We start with an 83-residue minibinder of three helices, set against its target, a SnoaL-like domain-containing protein from Paenibacillus. Every structure and outcome here is a computer prediction, without experimental confirmation.

Here is the target: MIHVVSEKIAALAAAYNAVWNEPDAGLRRKAIEDLWTEAAIHCTDTREEKGHDAIEARIVEAFDKFVDKGSYTFEPLNNVSHHHGVIRLGWVMVPSGGGKTLGAGTVFILLSEDGRIARDYQFTDEV

And here is the starting binder: MESILEIAAALLIRMLRRGYISRRMAYYLLYHAIGRVMRYLRRLWKKSGDEVVRRYLRRFRRLRRRVRRELRRQDDDDRDDRD

Predicted complex (target, then binder):
Amino acid sequence: MIHVVSEKIAALAAAYNAVWNEPDAGLRRKAIEDLWTEAAIHCTDTREEKGHDAIEARIVEAFDKFVDKGSYTFEPLNNVSHHHGVIRLGWVMVPSGGGKTLGAGTVFILLSEDGRIARDYQFTDEV
Amino acid sequence: MESILEIAAALLIRMLRRGYISRRMAYYLLYHAIGRVMRYLRRLWKKSGDEVVRRYLRRFRRLRRRVRRELRRQDDDDRDDRD
């Protein structure tokens, strides 16, 4: 048995990371519906997006700007932790072809009782 | 390379048996895992030009396409059930 935060939390963190890099609109939307509750709120320092439609729009915006046009990938830092219904995870933005980290951040995910994301907060970190 | 995906698949199967993830989520995470391995192989290929790496990259590309097709099929079945 791999000693991770828990297997369920690890799977959720992996799917969270995956959705930001997902080019297939249909697969992306289904993943969003599986991960966030219907009333979920996604936050950054300048954004507050409520519900699946708004969250999808934010994810598409980031994908279009950084993954598609920018040729970057959002990669996990393997630093997932969880306590009291809150997941903390880190990510870096790196060129898809390899190279130096261009961006980094930390996400706090507050889970609902059903195990889906009720709220998530993205923070930008210095690289 | 193939052993990394075998380990990932075994973990996903265990999670599925325990009810931690849905069948669709297991396929999506596998699809994602193959994508990460392919990014790694593309970087190796660019660096080395090694034909063995290129052959693995082609094999994983085909596998990922099959998994994507299955995910899309599952999504179509869900839509049909709603109609």
């Amino acid at each position: 048995m791999i000693h991770v935060v828990s297997e369920k939390i690890a799977a959720l963190a992996a799917a969270y990371n995956a959705v930001w890099n997902e080019p297939d609109a249909g697969l992306r939307r289904k993943a969003i519906e599986d991960l966030w509750t219907e009333a979920a709120i996604h936050c950054t320092d300048t954004r507050e997006e409520k519900g699946h439609d708004a969250i999808e729009a934010r994810i598409v915006e980031a994908f279009d700007k950084f993954v598609d046009k920018g040729s970057y990938t959002f990669e996990p830092l393997n630093n997932v932790s969880h306590h009291h219904g809150v997941i903390r995870l880190g990510w870096v933005m790196v060129p898809s072809g390899g190279g130096k980290t261009l961006g980094a951040g930390t996400v706090f995910i507050l889970l609902s009782e059903d195990g889906r994301i009720a709220r998530d907060y993205q923070f930008t970190d210095e690289v | 390379m193939e052993s990394i995906l075998e380990i990932a698949a075994a973990l996903l199967i265990r999670m599925l048996r325990r009810g931690y993830i849905s069948r669709r989520m297991a396929y999506y995470l596998l699809y994602h895992a193959i994508g990460r391995v392919m990014r790694y192989l593309r970087r190796l290929w660019k660096k080395s030009g090694d034909e063995v790496v290129r052959r693995y990259l082609r094999r994983f590309r085909r596998l990922r396409r099959r998994v994507r097709r299955e995910l899309r099929r599952q999504d179509d079945d869900d839509r049909d059930d709603r109609d």

The binder's second helix lies across an alanine-rich target helix. Its Met25, Tyr28, Leu29 and His32 cover a patch made of target Ala11, Ala14, Ala15 and Ala18, and farther along, its arginines reach toward target Glu75 and Gly97. From the binder's first helix, Arg14 and Arg18 form salt bridges with target Glu7, while the third helix rests against target Leu27 and Lys30.

Each variant is made from the best binder so far, which we'll call the parent.

## Arg39Asn

For predicted binding to the target, Arg39Asn is of little consequence. In the parent, this second-helix arginine lies against target Thr73 and pairs with target Glu75. The shorter, neutral asparagine loses the salt bridge and only grazes the threonine, so that charge pair appears dispensable. We keep the parent.

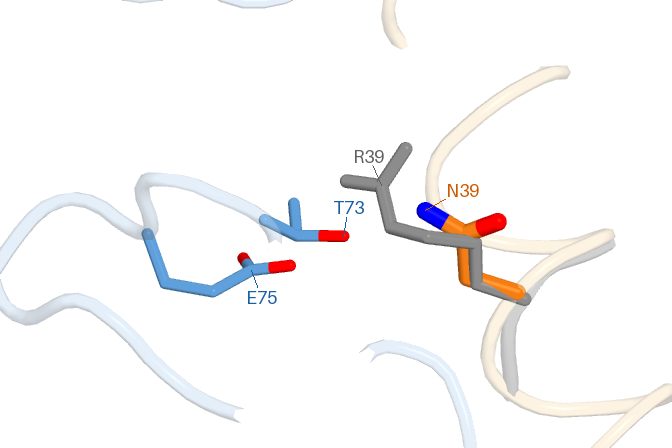
Arg39Asn beside target Thr73 and Glu75, with the old side chain in gray, the new one in orange and target residues in blue. Each close-up shows one of several predicted models, with close polar atoms joined by dashes; only those that persist from model to model count as bonds in the text.

## Leu29Ile

With Leu29Ile installed, we expect a far inferior binder. The leucine sits in the second helix, against target Ala11, Ala14 and Ala15. With isoleucine, the binder cannot be placed reliably, so we have no new contacts to inspect. Isoleucine branches closer to the backbone, which this particular parent may accommodate poorly. Leucine stays.

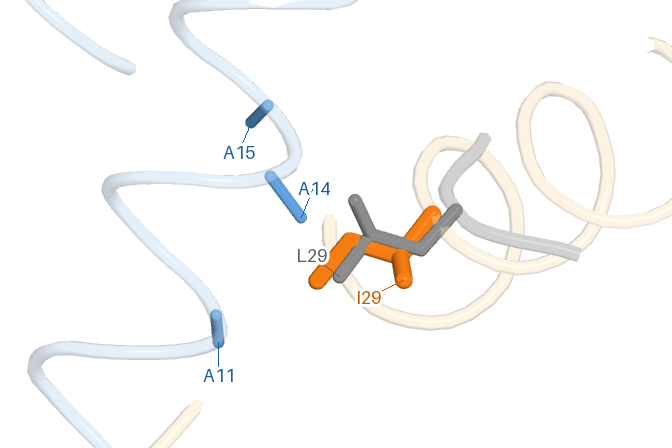
Leu29Ile with target Ala11, Ala14 and Ala15.

## Tyr28Thr

Take Tyr28Thr, and the direction for predicted binding is steeply downward. The tyrosine spans target Ala18 and Ala31 and hydrogen bonds to target Glu22. Again, the variant yields no trustworthy arrangement of the two proteins. Threonine is plausibly too short to fill the space the ring occupied, and we leave it behind.

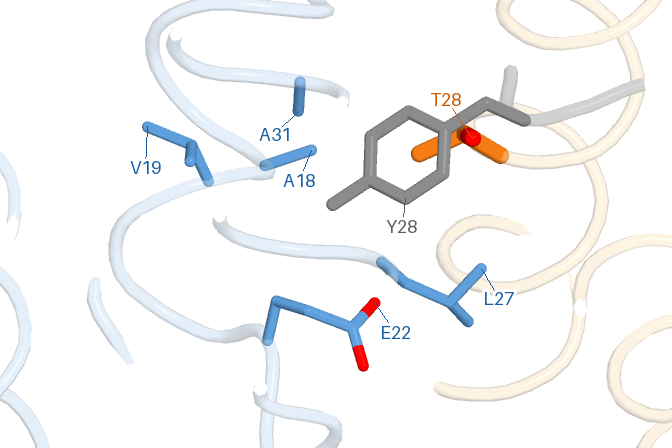
Tyr28Thr among target Ala18, Val19, Glu22, Leu27 and Ala31.

## Arg36Ala + Arg66Gln

Computed against the parent, Arg36Ala + Arg66Gln comes out roughly flat for binding. Alanine at binder position 36 gives up a salt bridge to target Glu75 and contact with target Pro76. Position 66, in the third helix, has no consistent partner before or after. Binder Tyr31 also stops leaning on target Glu22. So another bridge to target Glu75 looks expendable, and the parent is unchanged.

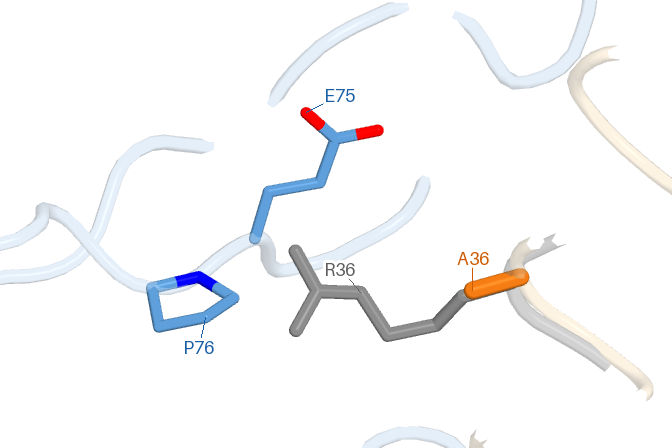
Arg36Ala beside target Glu75 and Pro76.

## Arg24Phe + Tyr28Phe

It seems from the prediction that Arg24Phe + Tyr28Phe binds far more strongly than the parent. Binder Arg24, early in the second helix, held a positive charge close to target Lys30. Phenylalanine removes that charge and settles against target Leu27, Lys30 and Ala31, probably exchanging repulsion for hydrophobic contact.

At binder position 28, the ring stays on target Ala18 and Ala31, but without its hydroxyl it simply touches target Glu22. That glutamate now takes a hydrogen bond from binder His32 and a salt bridge from binder Arg68, while binder Tyr31 loses its contacts. We can't divide the credit from this variant, and both substitutions go into the new parent.

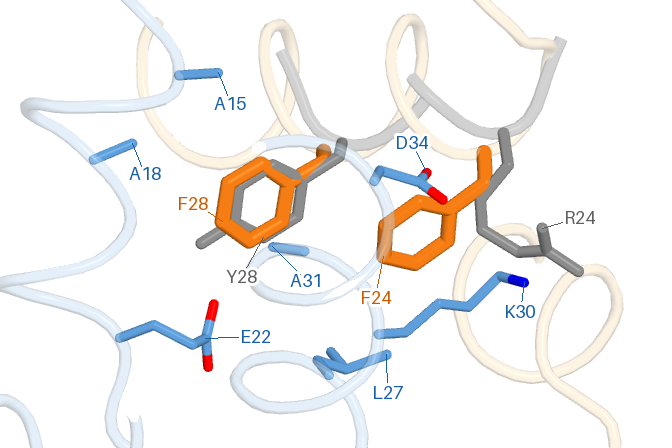
Arg24Phe + Tyr28Phe with target Ala18, Glu22, Leu27, Lys30 and Ala31.

## Arg43Phe + Arg72Lys

When Arg43Phe + Arg72Lys is modeled, the complex is essentially unaffected. Binder Arg43 hydrogen bonded to the backbone of target Ser96 and lay along target Gly97 and Gly98. Phenylalanine keeps only the last contact. In the third helix, lysine preserves position 72's salt bridge to target Asp24, although binder Arg68 loses its own. The hydrogen bond to the target loop seems to matter little. We stay with the parent.

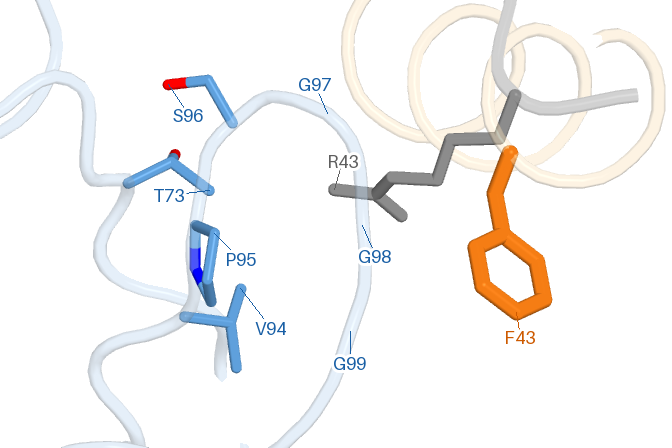
Arg43Phe beside the target loop containing Ser96, Gly97 and Gly98.

## Phe28Val + Leu71Phe

For predicted binding, Phe28Val + Leu71Phe is very harmful. Valine touches target Ala18 and Leu27 but no longer reaches target Glu22 or Ala31. Binder position 71, in the third helix, rests on target Leu27 with either side chain. Elsewhere, binder Leu29 slips off target Ala11. The missing ring is the likelier cause, given what threonine did, though the bulkier residue at 71 may contribute. Neither is kept.

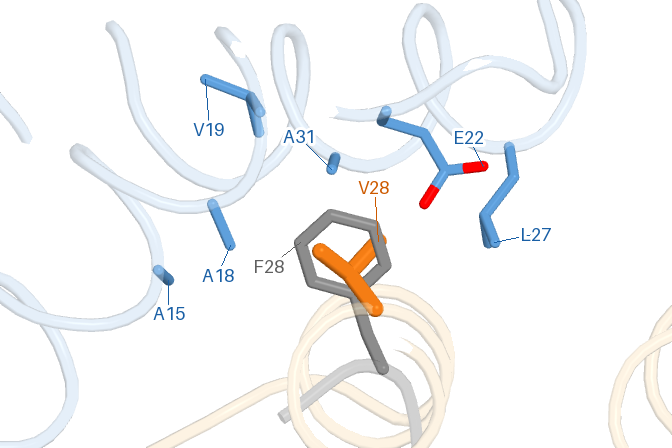
Phe28Val among target Ala18, Glu22, Leu27 and Ala31.

## Ile7Ala + Asp78Glu

With Ile7Ala + Asp78Glu in place, we expect a roughly equivalent binder. Position 7, in the binder's first helix, makes no lasting contact either way. At position 78, the longer glutamate reaches target Lys30 and forms a salt bridge that aspartate did not. Surface charge pairs compete with water, which may be why this one brings no clear gain. The parent stands.

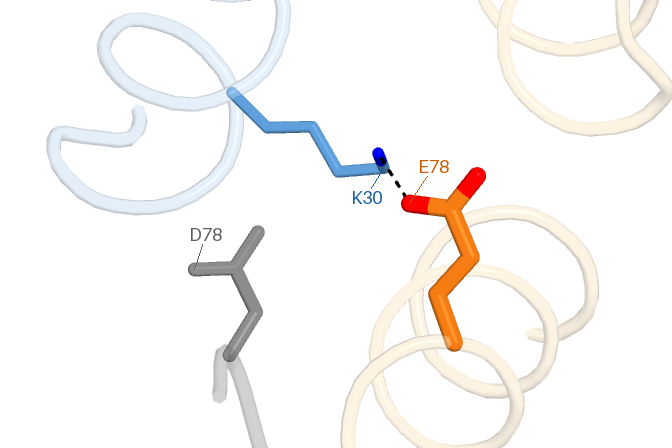
Asp78Glu beside target Lys30, with the old binder overlaid on the new pose.

## Arg14Tyr + Leu29Glu

For Arg14Tyr + Leu29Glu, predicted binding heads sharply downward. Tyrosine gives up the salt bridge to target Glu7, and binder Arg18 loses its bridge too. Glutamate at position 29 still touches target Ala11 and Ala15, but it brings a charge to methyl groups that cannot compensate for displaced water. Either change could account for the drop, and we discard both.

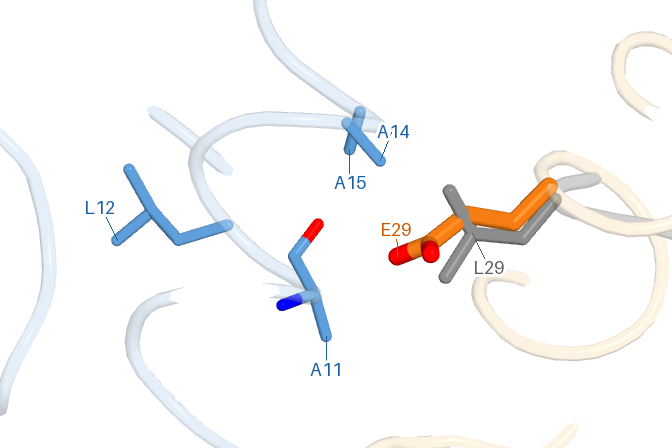
Leu29Glu against target Ala11, Leu12, Ala14 and Ala15.

## Tyr20Glu + Arg72His

Computed against the parent, Tyr20Glu + Arg72His is positive for binding. Position 20, in the loop after the binder's first helix, keeps its contact with target Lys8 but now puts a negative charge near target Glu7. Histidine at 72 trades a salt bridge with target Asp24 for contact with target Leu27.

The charges don't explain the gain, since binder Arg68 also loses its bridge to that aspartate and binder Asp75 now sits near it. Added packing may help, as binder Met15 reaches target Lys8 and binder Phe28 reaches target Val19. Both substitutions carry forward.

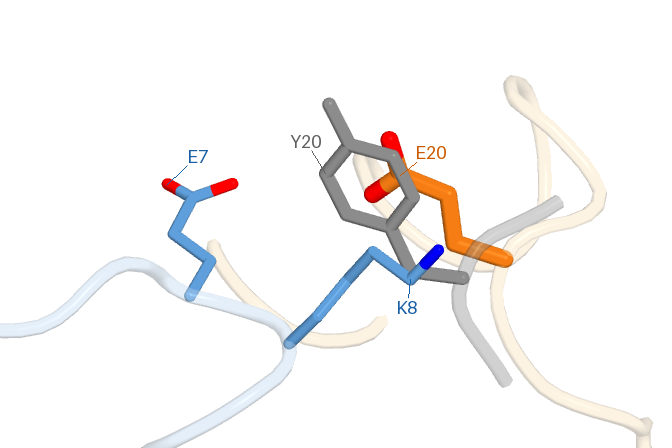
Tyr20Glu beside target Glu7 and Lys8.

## Glu20Asp + Phe28Ile

In the prediction, Glu20Asp + Phe28Ile seems to bind less strongly than the parent. The shorter aspartate no longer crowds target Glu7 but hardly reaches target Lys8. Where binder Phe28 contacted target Ala18, Val19, Glu22 and Ala31, isoleucine merely brushes Ala18 and Glu22. This again suggests that the site needs a ring, although the two effects aren't separated. We keep the parent.

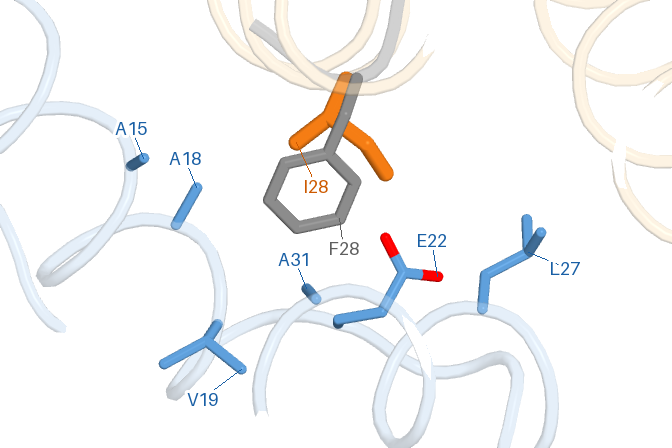
Phe28Ile among target Ala18, Val19, Glu22 and Ala31.

## Leu29Asn

When we model Leu29Asn, the complex is about as stable as before. Asparagine gives up some of leucine's packing on the alanine patch, but hydrogen bonds to the backbone of target Ala11 and Ala15. Those bonds may offset the loss, letting a neutral polar residue sit on a nonpolar surface. With no clear gain, the parent remains.

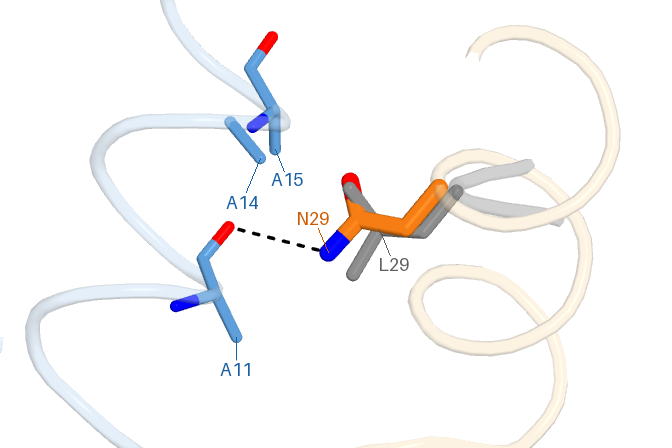
Leu29Asn against target Ala11, Ala14 and Ala15.

## Phe28Tyr

For modeled binding, Phe28Tyr is harmful. The ring still spans target Ala18 and Ala31, and the restored hydroxyl hydrogen bonds to target Glu22. However, contact with target Val19 goes, and binder His32 no longer lies against the glutamate. The hydroxyl may cost more in packing than its bond returns. This single substitution isolates a preference for phenylalanine in this parent, so Phe28 stays.

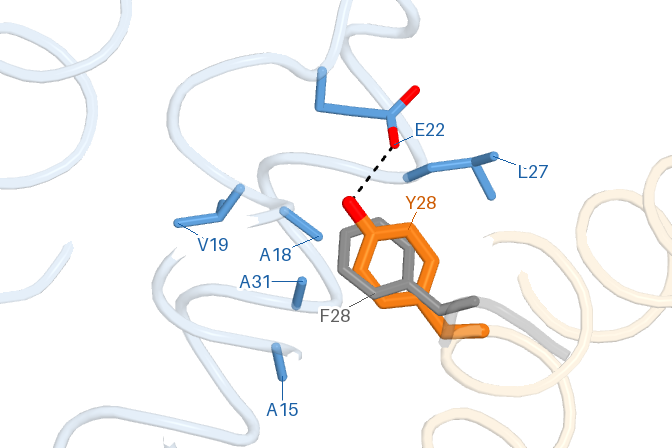
Phe28Tyr among target Ala18, Val19, Glu22 and Ala31.

## Leu29Ile on the current parent

With Leu29Ile installed here, we expect a superior binder. Isoleucine touches target Ala11, Ala14 and Ala15 just as leucine did, so the local contacts don't explain the gain, though binder Asp75 no longer sits close to target Asp24.

Remember that this same substitution was very damaging in the starting design. Perhaps the intervening changes seat the helix so that a differently branched side chain can fit. This variant becomes the parent.

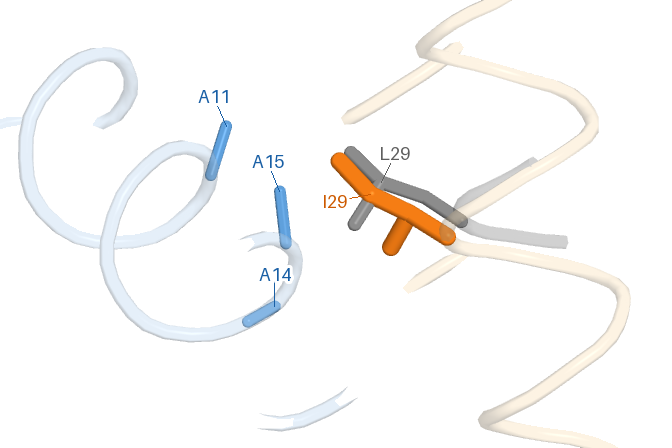
Leu29Ile beside target Ala11, Ala14 and Ala15.

## Asp75Asn

For Asp75Asn, predicted binding moves in no clear direction. This third-helix residue keeps its contact with target Leu27 and adds one with target Lys30. The two side chains are similar in shape, and the charge apparently matters little here. We retain aspartate.

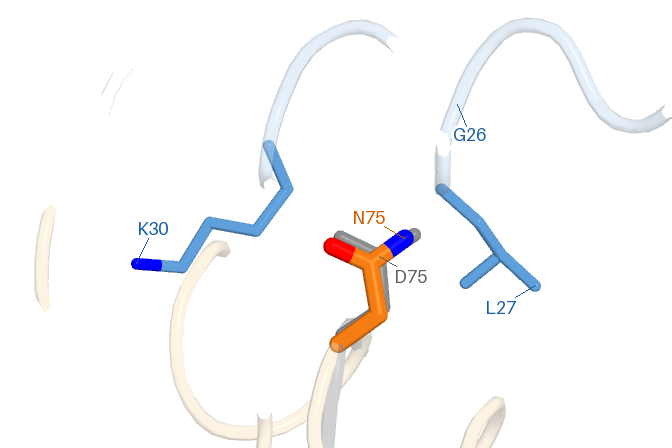
Asp75Asn near target Gly26, Leu27 and Lys30.

## Leu12Gly + Met25Leu

Set against the parent, Leu12Gly + Met25Leu gives a negative computed outcome for binding. Binder Met25 stretches between target Ala15 and Asp34, whereas leucine reaches only the aspartate. Binder position 12 has no regular target contact in either form, but glycine tends to destabilize helices and could loosen the first one. The cause may be interface, fold or both, and neither substitution is kept.

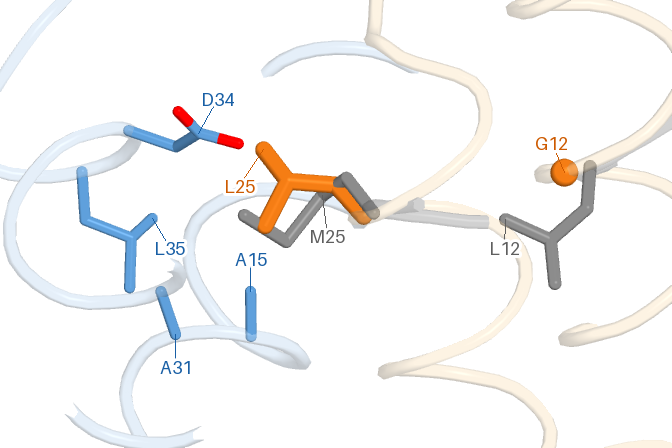
Leu12Gly + Met25Leu with target Ala15, Ala31, Asp34 and Leu35.

## Leu11Arg + Met15Leu

As modeled, Leu11Arg + Met15Leu seems to bind about as strongly as the parent. Both positions lie in the binder's first helix. Arginine touches target Glu7 as leucine did, without forming a salt bridge. Leucine at 15 keeps target Glu7 and Lys8 but loses target Ala11. This edge appears fairly tolerant, and we keep the parent.

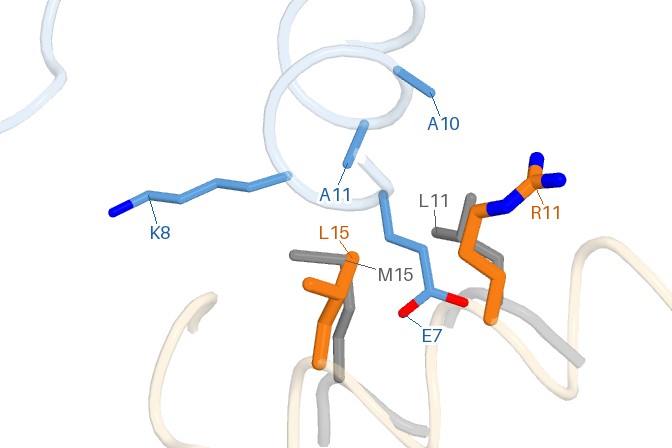
Leu11Arg + Met15Leu beside target Glu7, Lys8, Ala10 and Ala11.

## What this target wants

The best design overall carries Tyr20Glu + Arg24Phe + Tyr28Phe + Leu29Ile + Arg72His. It is predicted to bind far better than the starting design, and its interface is modeled with confidence.

Here is its sequence: MESILEIAAALLIRMLRRGEISRFMAYFILYHAIGRVMRYLRRLWKKSGDEVVRRYLRRFRRLRRRVRRELHRQDDDDRDDRD

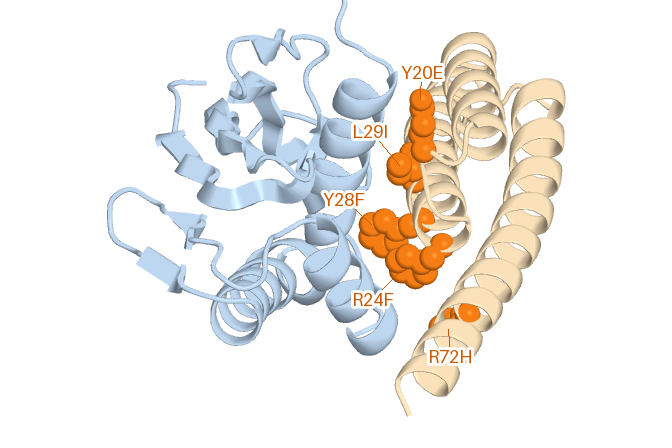
The whole final complex, with the target in pale blue, the binder in pale orange and side chains that differ from the start as orange spheres.

The predictions favor a largely hydrophobic face on the binder's second helix. The clearest preference is phenylalanine at position 28, over target Ala18, Val19 and Ala31. Tyrosine does less well, and every variant with a smaller, branched residue there falls behind. Phenylalanine at 24 appears to suit target Leu27 and Lys30, though it was never tested alone. Position 29 favors an uncharged side chain on the alanines, with the choice between leucine and isoleucine depending on the rest of the binder.

Around that center, the favored binder keeps Met25 on target Ala15, offers His32 and Arg68 to target Glu22, and pairs Arg14 and Arg18 with target Glu7. Its Glu20 and His72 are supported only as a pair. Individual salt bridges to target Glu75 or Lys30 come and go with little predicted effect.

Above all, the predictions argue against losing the ring at binder position 28. More tentatively, because these changes came paired with others, they disfavor a positive charge at 24, a negative charge at 29, loss of the bridges to target Glu7, and glycine within the first helix.